User: Which surface of the target, a DUF4123 domain-containing protein from Microbacterium, does this 80-residue minibinder cover?

Target: MSDQIDADPFWSVVHRRHPDLDIVLLPPDQTTPADSGQDRDAPEPFAHEHLSVVDDTWARLVGHGMPSSVARWIPGPTSDSVCHSVTLTLGDADEAIALAHLRSAADVLTSQGWRVFLPPTGMPRVMADRPSTLGDEQLLFGYAAKNRNLFLRLNSTGLPVGSQTAYELIEAA

Starting binder: NNITMEDVLEFGADLFAIILKESGFNKKRIKVGNIGFFTAKALQYILENYQKGFIDKKELEQKVKEVMRKVVEEVMKVNQ

Predicted complex (target, then binder):
């Protein structure tokens, strides 16, 4: 029992720092599957559709260049869900041009239904979210002057795939 | 700016304890599911964003707190 909690990457730390908390790991079979009847191929079509949304958003915010693309699955809002996270990066971006894109982004994103937040400090950036049925879509658009990178990161709404599929997608990421 | 994954895990663990207490959890045993792996991965993602300069330390702390609120919500559901 204590060995099982010591193998968990988060609960082991909780146990170590707060030994007065009596934490009991439930066996995996005692959770109700949320994915009964779900299509096991749903992650691939969802990711393809999300990539299309990301490319369209880049076109609207920047409209030029050939950004590199990195896609990964990250934990969703529940233990049986995942989000698709895509980062597009345009290297060697001219600072004045990139900052102009950032300045115009709030109006563009608002027209697309995003709730926009402009952090007052730190790296020049625009943050946005958009509510959905399983967590918000999340967007970060910024310019990293050190590397001259103009980047866009879009995290999808949550996709309920079930605990085992969520584990496999996140572990492979 | 030498925040490690262990630092983030410890910060999260302390926040979990605080938020659980503030939520009025009153049972002796805390039953948890397979959320620990997902929690660690979410914290790792936040740390990566900080290391890449996408967020600052204040934003890292805010996002870790948000993750811990969700973890407490899941734990409360399991223990109903």
């Amino acid at each position: 029992m204590s060995d099982q909690i010591d193998a968990d990457p988060f609960w082991s730390v909780v146990h170590r720092r707060h030994p007065d908390l009596d934490i009991v790991l439930l066996p995996p079979d005692q959770t109700t599957p949320a994915d009964s009847g779900q299509d096991r191929d749903a992650p691939e079509p969802f990711a393809h559709e999300h990539l299309s949304v990301v490319d369209d958003t880049w076109a609207r915010l920047v409209g030029h260049g050939m950004p590199s693309s990195v896609a990964r699955w990250i934990p969703g809002p529940t233990s049986d869900s995942v989000c698709h996270s895509v980062t597009l990066t345009l290297g060697d971006a001219d600072e004045a041009i990139a900052l102009a894109h950032l300045r115009s982004a709030a109006d563009v994103l608002t027209s697309q239904g995003w709730r926009v937040f402009l952090p007052p400090t730190g790296m020049p950036r625009v943050m946005a979210d958009r509510p959905s049925t399983l967590g918000d879509e999340q967007l970060l658009f910024g310019y990293a002057a050190k590397n001259r990178n103009l980047f866009l990161r879009l995290n999808s709404t949550g996709l309920p795939v079930g605990s085992q599929t969520a584990y496999e997608l996140i572990e492979a990421a | 700016n030498n925040i490690t994954m262990e630092d983030v895990l410890e910060f999260g663990a302390d926040l979990f304890a605080i938020i659980l207490k503030e939520s009025g959890f009153n049972k002796k045993r805390i039953k948890v599911g397979n959320i620990g792996f997902f929690t660690a991965k979410a914290l790792q993602y936040i740390l990566e964003n900080y290391q890449k300069g996408f967020i600052d330390k204040k934003e890292l702390e805010q996002k870790v707190k948000e993750v811990m609120r969700k973890v407490v919500e899941e734990v409360m559901k399991v223990n109903q």

Model: Its first helix lies along the target helix carrying Trp11 and Arg17, and its strand pairs with target residues Asp22 to Leu26. Its second helix reaches target Tyr167, Ile170 and Arg72. The structures and all effects on binding are computed, not measured.

User: Binder replacement p.Lys41Ile would impair recognition of the target. True?

Model: Not true; predicted recognition stays steady. Lys41, in the second helix, rests against target Ile170, whereas isoleucine finds no lasting partner. That contact seems dispensable, and the start remains the running best.

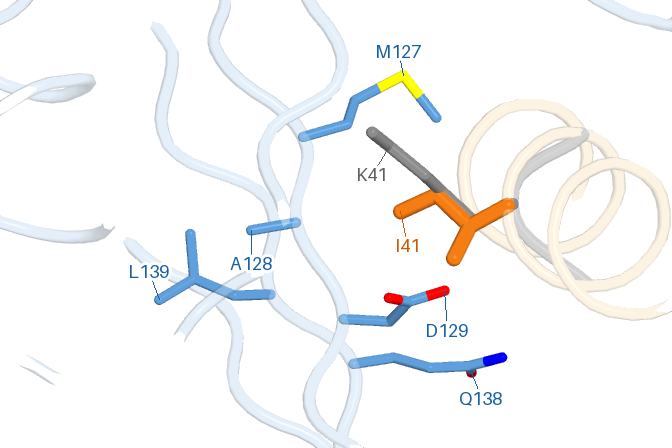
p.Lys41Ile near target Met127 and Gln138, with the old binder overlaid on the new pose, the old side chain gray, the new orange and target residues blue. Each close-up shows one of several predicted models, with close polar atoms joined by dashes; the description keeps to bonds found in a majority of the models.

User: Estimate whether p.Ala40Arg with p.Tyr45His improves, impairs or maintains binding.

Model: Likely maintains, so neither is kept. In the second helix, arginine touches target Pro9 as alanine does. His45 stays against target Ile74 and hydrogen-bonds to Arg72 instead of Asn155, perhaps an even trade.

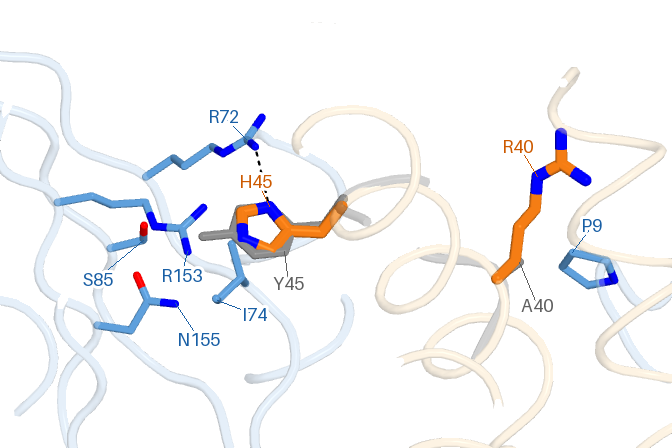
p.Ala40Arg and p.Tyr45His with target Pro9, Arg72, Ile74 and Asn155.

User: Does p.Glu10Arg with p.Phe37Met help or hurt?

Model: Neither, by prediction. Arg10, in the first helix, forfeits salt bridges to target Arg16 and Arg17 and puts like charges together. Met37 retains target Tyr167, Ile170 and Glu171 and adds Pro9. The effects may offset each other, and the pair is dropped.

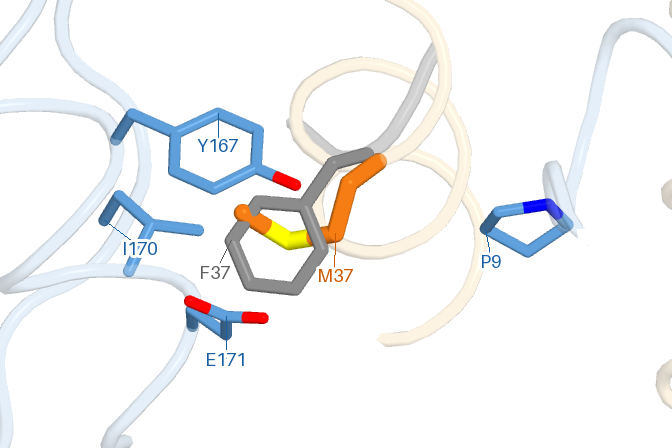
p.Phe37Met with target Pro9, Tyr167, Ile170 and Glu171.

User: And p.Phe37Leu: good idea or bad idea for binding?

Model: Neither, really; modelled binding holds steady. The smaller hydrophobic side chain exchanges target Ile170 for Pro9, while binder Lys41 gains a hydrogen bond to the backbone of target Ala173. Phenylalanine stays.

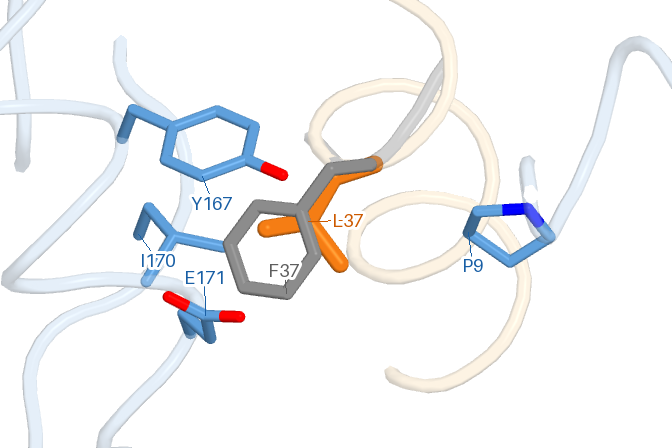
p.Phe37Leu with target Pro9, Tyr167, Ile170 and Glu171.

User: If p.Tyr45Lys goes in, is the complex more or less stable?

Model: About equally stable in the prediction, so tyrosine stays. Lysine gives up the ring's contacts with target Arg72, Ile74 and Asn155 and brings positive charge near that arginine. Binder Phe38 picks up target Pro75, but the contacts hardly explain the tolerance.

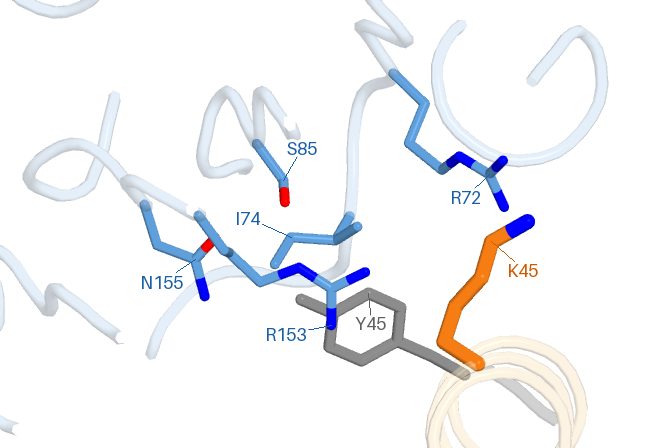
p.Tyr45Lys with target Arg72, Ile74 and Asn155.

User: Combining p.Lys28Gln and p.Phe38Ser would impair recognition. True?

Model: Not true; computed recognition is much the same. Either residue at loop position 28 only grazes target Asp22. Ser38, in the second helix, sheds target Ala166, Tyr167 and Ile170 but hydrogen-bonds to the Ser163 backbone, possibly compensating. The start is still the running best.

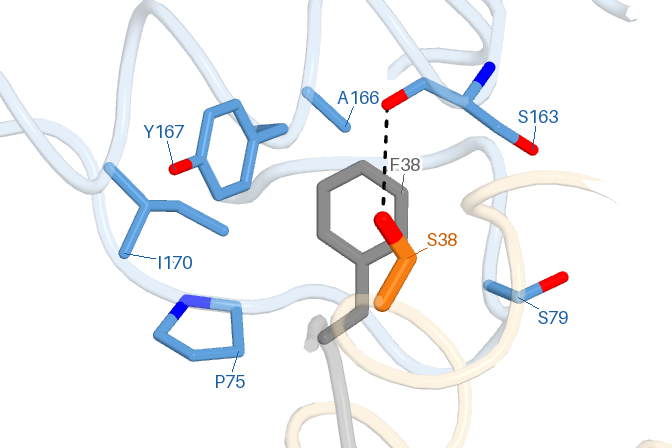
p.Phe38Ser with target Ser79, Ser163, Tyr167 and Ile170.

User: Estimate whether p.Ala13Met improves, impairs or maintains binding.

Model: Likely impairs. Ala13, in the first helix, fits against target Val13 and Val14. Methionine also reaches target Arg17 and His18, but binder Asp14 and Ala17 lose that histidine, and binder Phe16 loses target Val14. The bulk seems to displace its neighbors, and alanine stays.

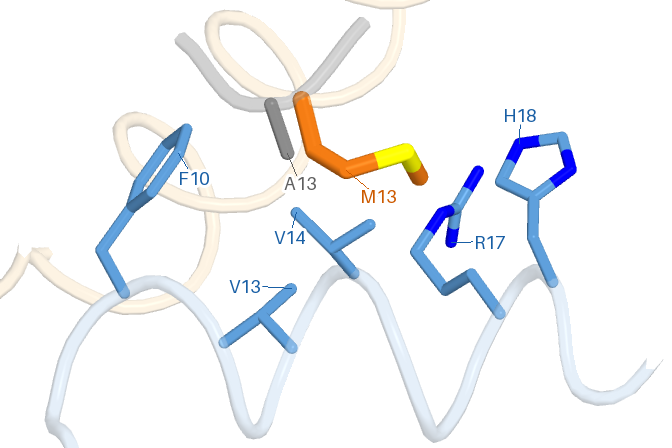
p.Ala13Met with target Val13, Val14, Arg17 and His18.

User: Does p.Phe38Thr help or hurt?

Model: It helps predicted binding and gives a new running best. Threonine releases target Ile170, retains Ser79, Ala166 and Tyr167, and hydrogen-bonds to the Ser79 backbone. The pose shifts, and the backbone of binder Gly33 bonds to target Trp11. Serine brings no gain in its paired step, so threonine's combination of hydroxyl and methyl may matter.

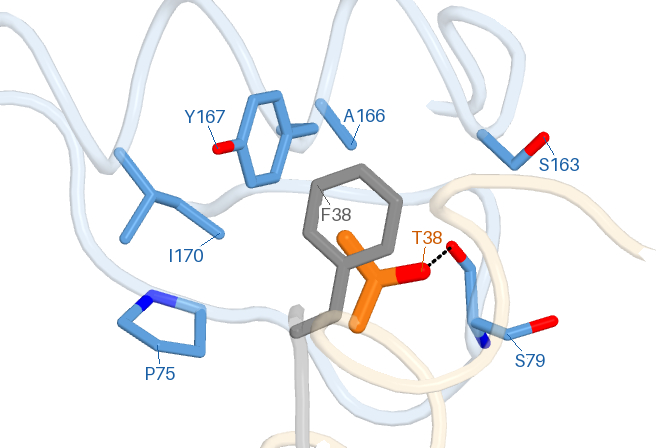
p.Phe38Thr with target Ser79, Ala166 and Tyr167.

User: Now p.Asn49Asp with p.Asp56Thr: good idea or bad?

Model: Good idea; predicted affinity rises, and both join the running best. Position 49, in the second helix, trades a hydrogen bond with target Gln138 for a salt bridge with Arg153. Loop position 56, previously without a steady partner, just brushes target Gly122 and Arg125. The binder shifts again, losing Thr38's hydrogen bond. Charge pairing plausibly drives the gain, though this step cannot separate the replacements.

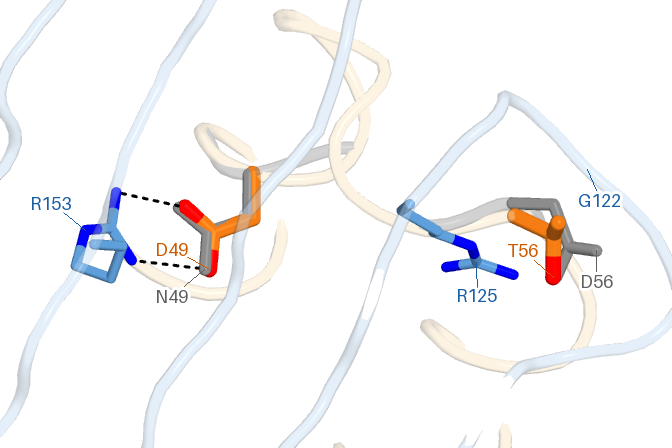
p.Asn49Asp and p.Asp56Thr with target Gly122, Arg125 and Arg153, the old binder overlaid on the new pose.

User: With p.Asp49Ser, is the complex more or less stable?

Model: Far less stable, as modelled. Short, neutral serine loses the bridge to target Arg153, the pose moves, and binder Tyr45 leaves target Arg72. Since binder Thr56 is still present, this supports a role for the aspartate itself, which stays.

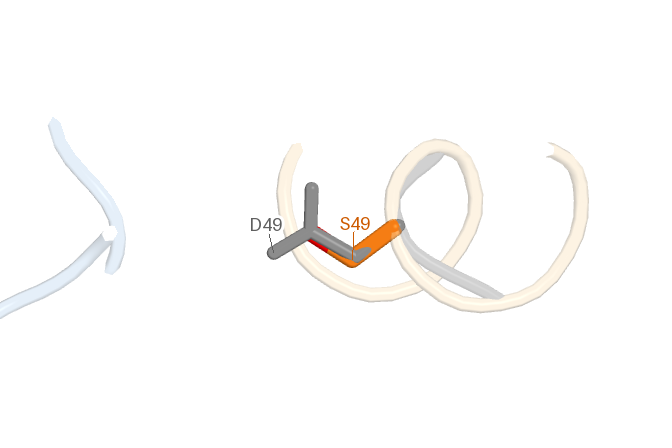
p.Asp49Ser, the old binder overlaid on the new pose, with no target residue close enough to draw.

User: Introducing p.Val71Lys would impair recognition. True?

Model: Not true; recognition is predicted to improve, and Lys71 enters the running best. This third-helix position still lies against target Trp11, presumably through lysine's hydrocarbon stem. The benefit may be indirect: the backbone of binder Gly36 bonds to target Asp8, while binder Ala42 and Glu74 meet target Pro75 and Thr78, respectively.

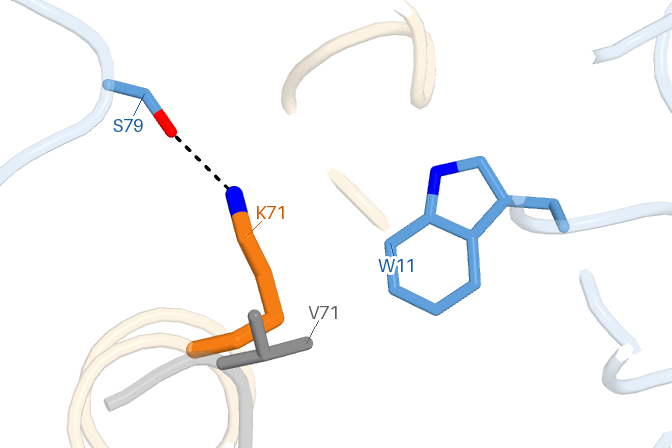
p.Val71Lys with target Trp11 and Ser79.

User: What is your estimate for p.Phe16Tyr with p.Ala17His?

Model: Binding is likely maintained. In the first helix, Tyr16 keeps target Trp11 but swaps Val14 for Phe10. His17 keeps target His18, adds Leu21 and hydrogen-bonds to Asp20, while binder Ile30 loses that leucine. Contacts seem merely redistributed, and neither replacement is kept.

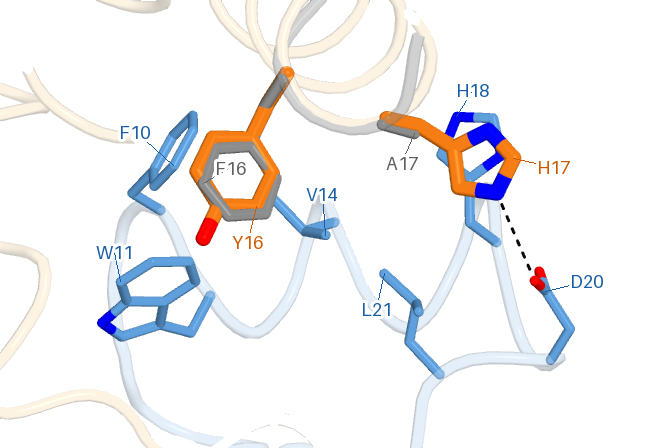
p.Phe16Tyr and p.Ala17His with target Phe10, Trp11, His18 and Asp20.

User: Does p.Thr38Ile with p.Ala42Tyr help or hurt?

Model: It hurts computed binding and is dropped. Ile38 adds target Pro75 to Ile170, and Tyr42 touches that proline as alanine does. Binder Glu74, however, loses target Thr78 and its hydrogen bonds to Ser79. Added bulk on the second helix may crowd this target loop.

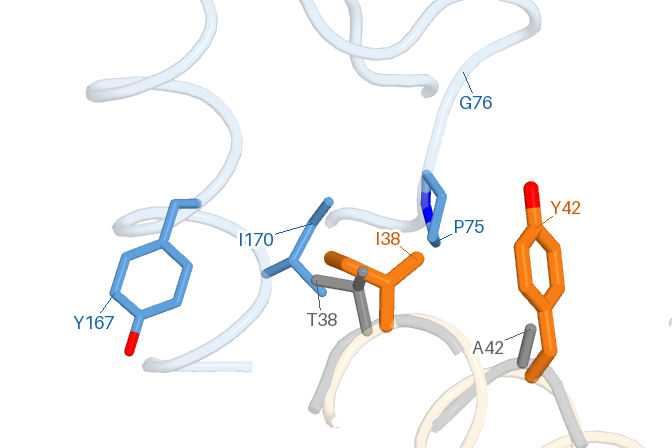
p.Thr38Ile and p.Ala42Tyr with target Pro75 and Ile170.

User: What about p.Phe37Leu on this running best: good idea or bad?

Model: Bad idea; predicted binding drops sharply, so phenylalanine stays. Leucine again exchanges target Ile170 for Pro9, but now binder Phe54 loses target Met123, and binder Glu74 loses target Thr78 and a hydrogen bond to Ser79. The shifted pose apparently relies more on the ring than the starting pose does.

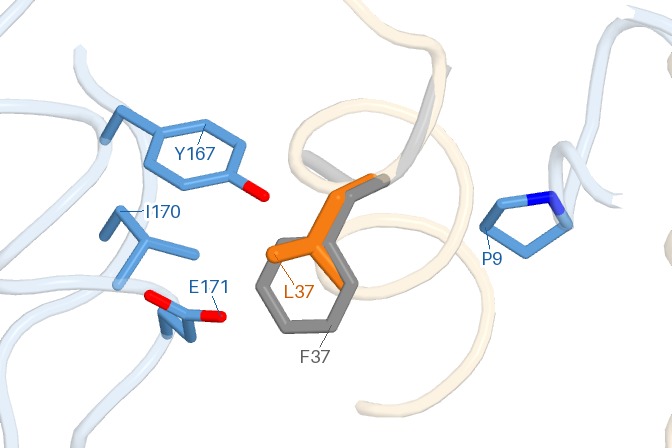
p.Phe37Leu beside target Pro9, Tyr167, Ile170 and Glu171.

User: If p.Gly12Arg and p.Ala13Met go in, is the complex more or less stable?

Model: Much less stable by prediction, so neither is kept. In the first helix, Gly12 skims target Phe10, while arginine holds nothing steadily. Met13 adds that phenylalanine, but binder Glu6 loses its bridge to target Arg16, and binder Ile30 leaves target Ile23. Methionine, unfavorable alone, probably contributes; arginine's share is unclear.

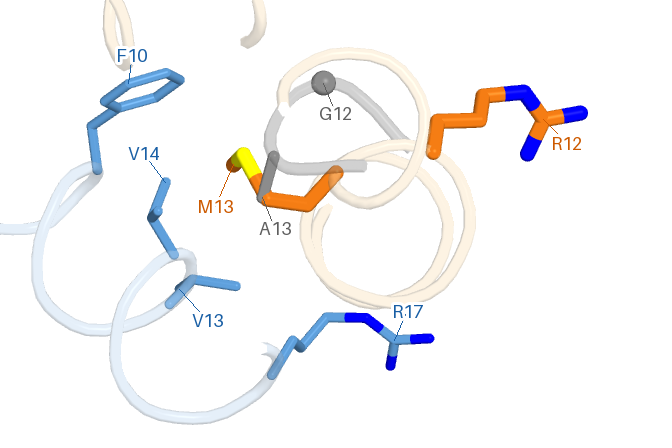
p.Gly12Arg and p.Ala13Met with target Phe10, Val13, Val14 and Arg17.

User: Pairing p.Asn34Pro with p.Phe37Trp would impair recognition. True?

Model: True, expected recognition falls greatly, and both are discarded. Loop residue Asn34 touches target Ser79 and hydrogen-bonds to Trp11 and Ser163. Proline, rigid and lacking a donor, meets only target Pro28. Trp37 keeps target Tyr167 and gains Pro9 but loses Ile170 and Glu171. Either change could be responsible.

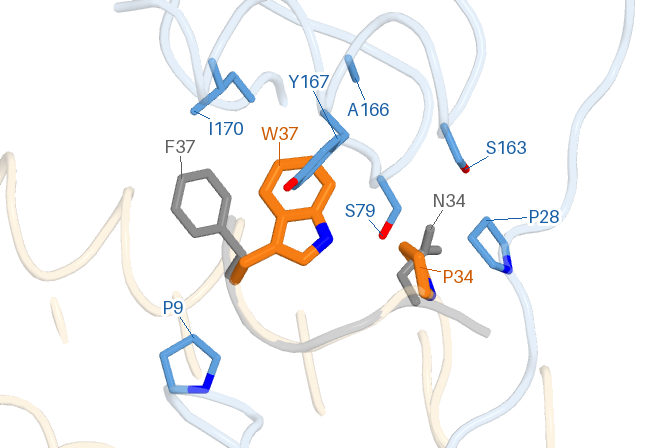
p.Asn34Pro and p.Phe37Trp with target Pro9, Pro28, Ser163 and Tyr167.

User: Which design is best overall?

Model: The one carrying p.Phe38Thr, p.Asn49Asp, p.Asp56Thr and p.Val71Lys. It is predicted to bind far better than the start, with a confidently modelled interface.

Final binder: NNITMEDVLEFGADLFAIILKESGFNKKRIKVGNIGFTTAKALQYILEDYQKGFITKKELEQKVKEVMRKKVEEVMKVNQ

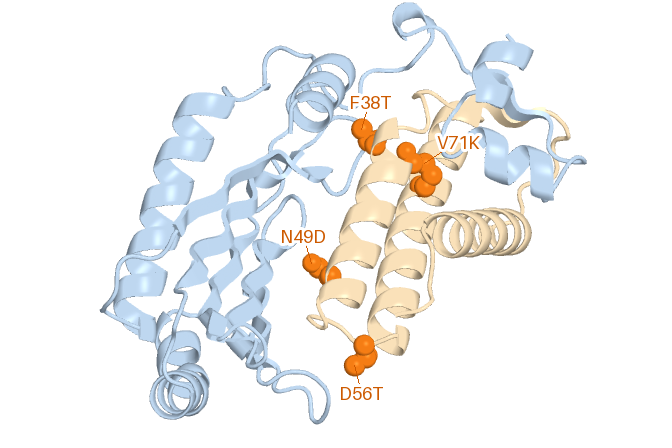
The final complex, target pale blue and binder pale orange, with side chains that differ from the start as orange spheres.

User: What does this target want from a binder?

Model: The favored design retains strand pairing through binder Ile30 and Val32, acidic residues facing target Arg16 and Arg17, and hydrophobic cover for target Phe10 and Trp11, though these steps test little of that directly.

On the binder, the predictions favor aspartate at 49 opposite target Arg153, phenylalanine at 37 against target Tyr167 and Ile170, compact threonine at 38, lysine at 71 beside target Trp11, and small alanine at 13. Positions 41 and 45 look tolerant, at least in the starting pose. The predictions disfavor methionine at 13, serine at 49, leucine at 37 in the final design, added bulk at 38 and 42 together, and proline at 34 paired with tryptophan at 37.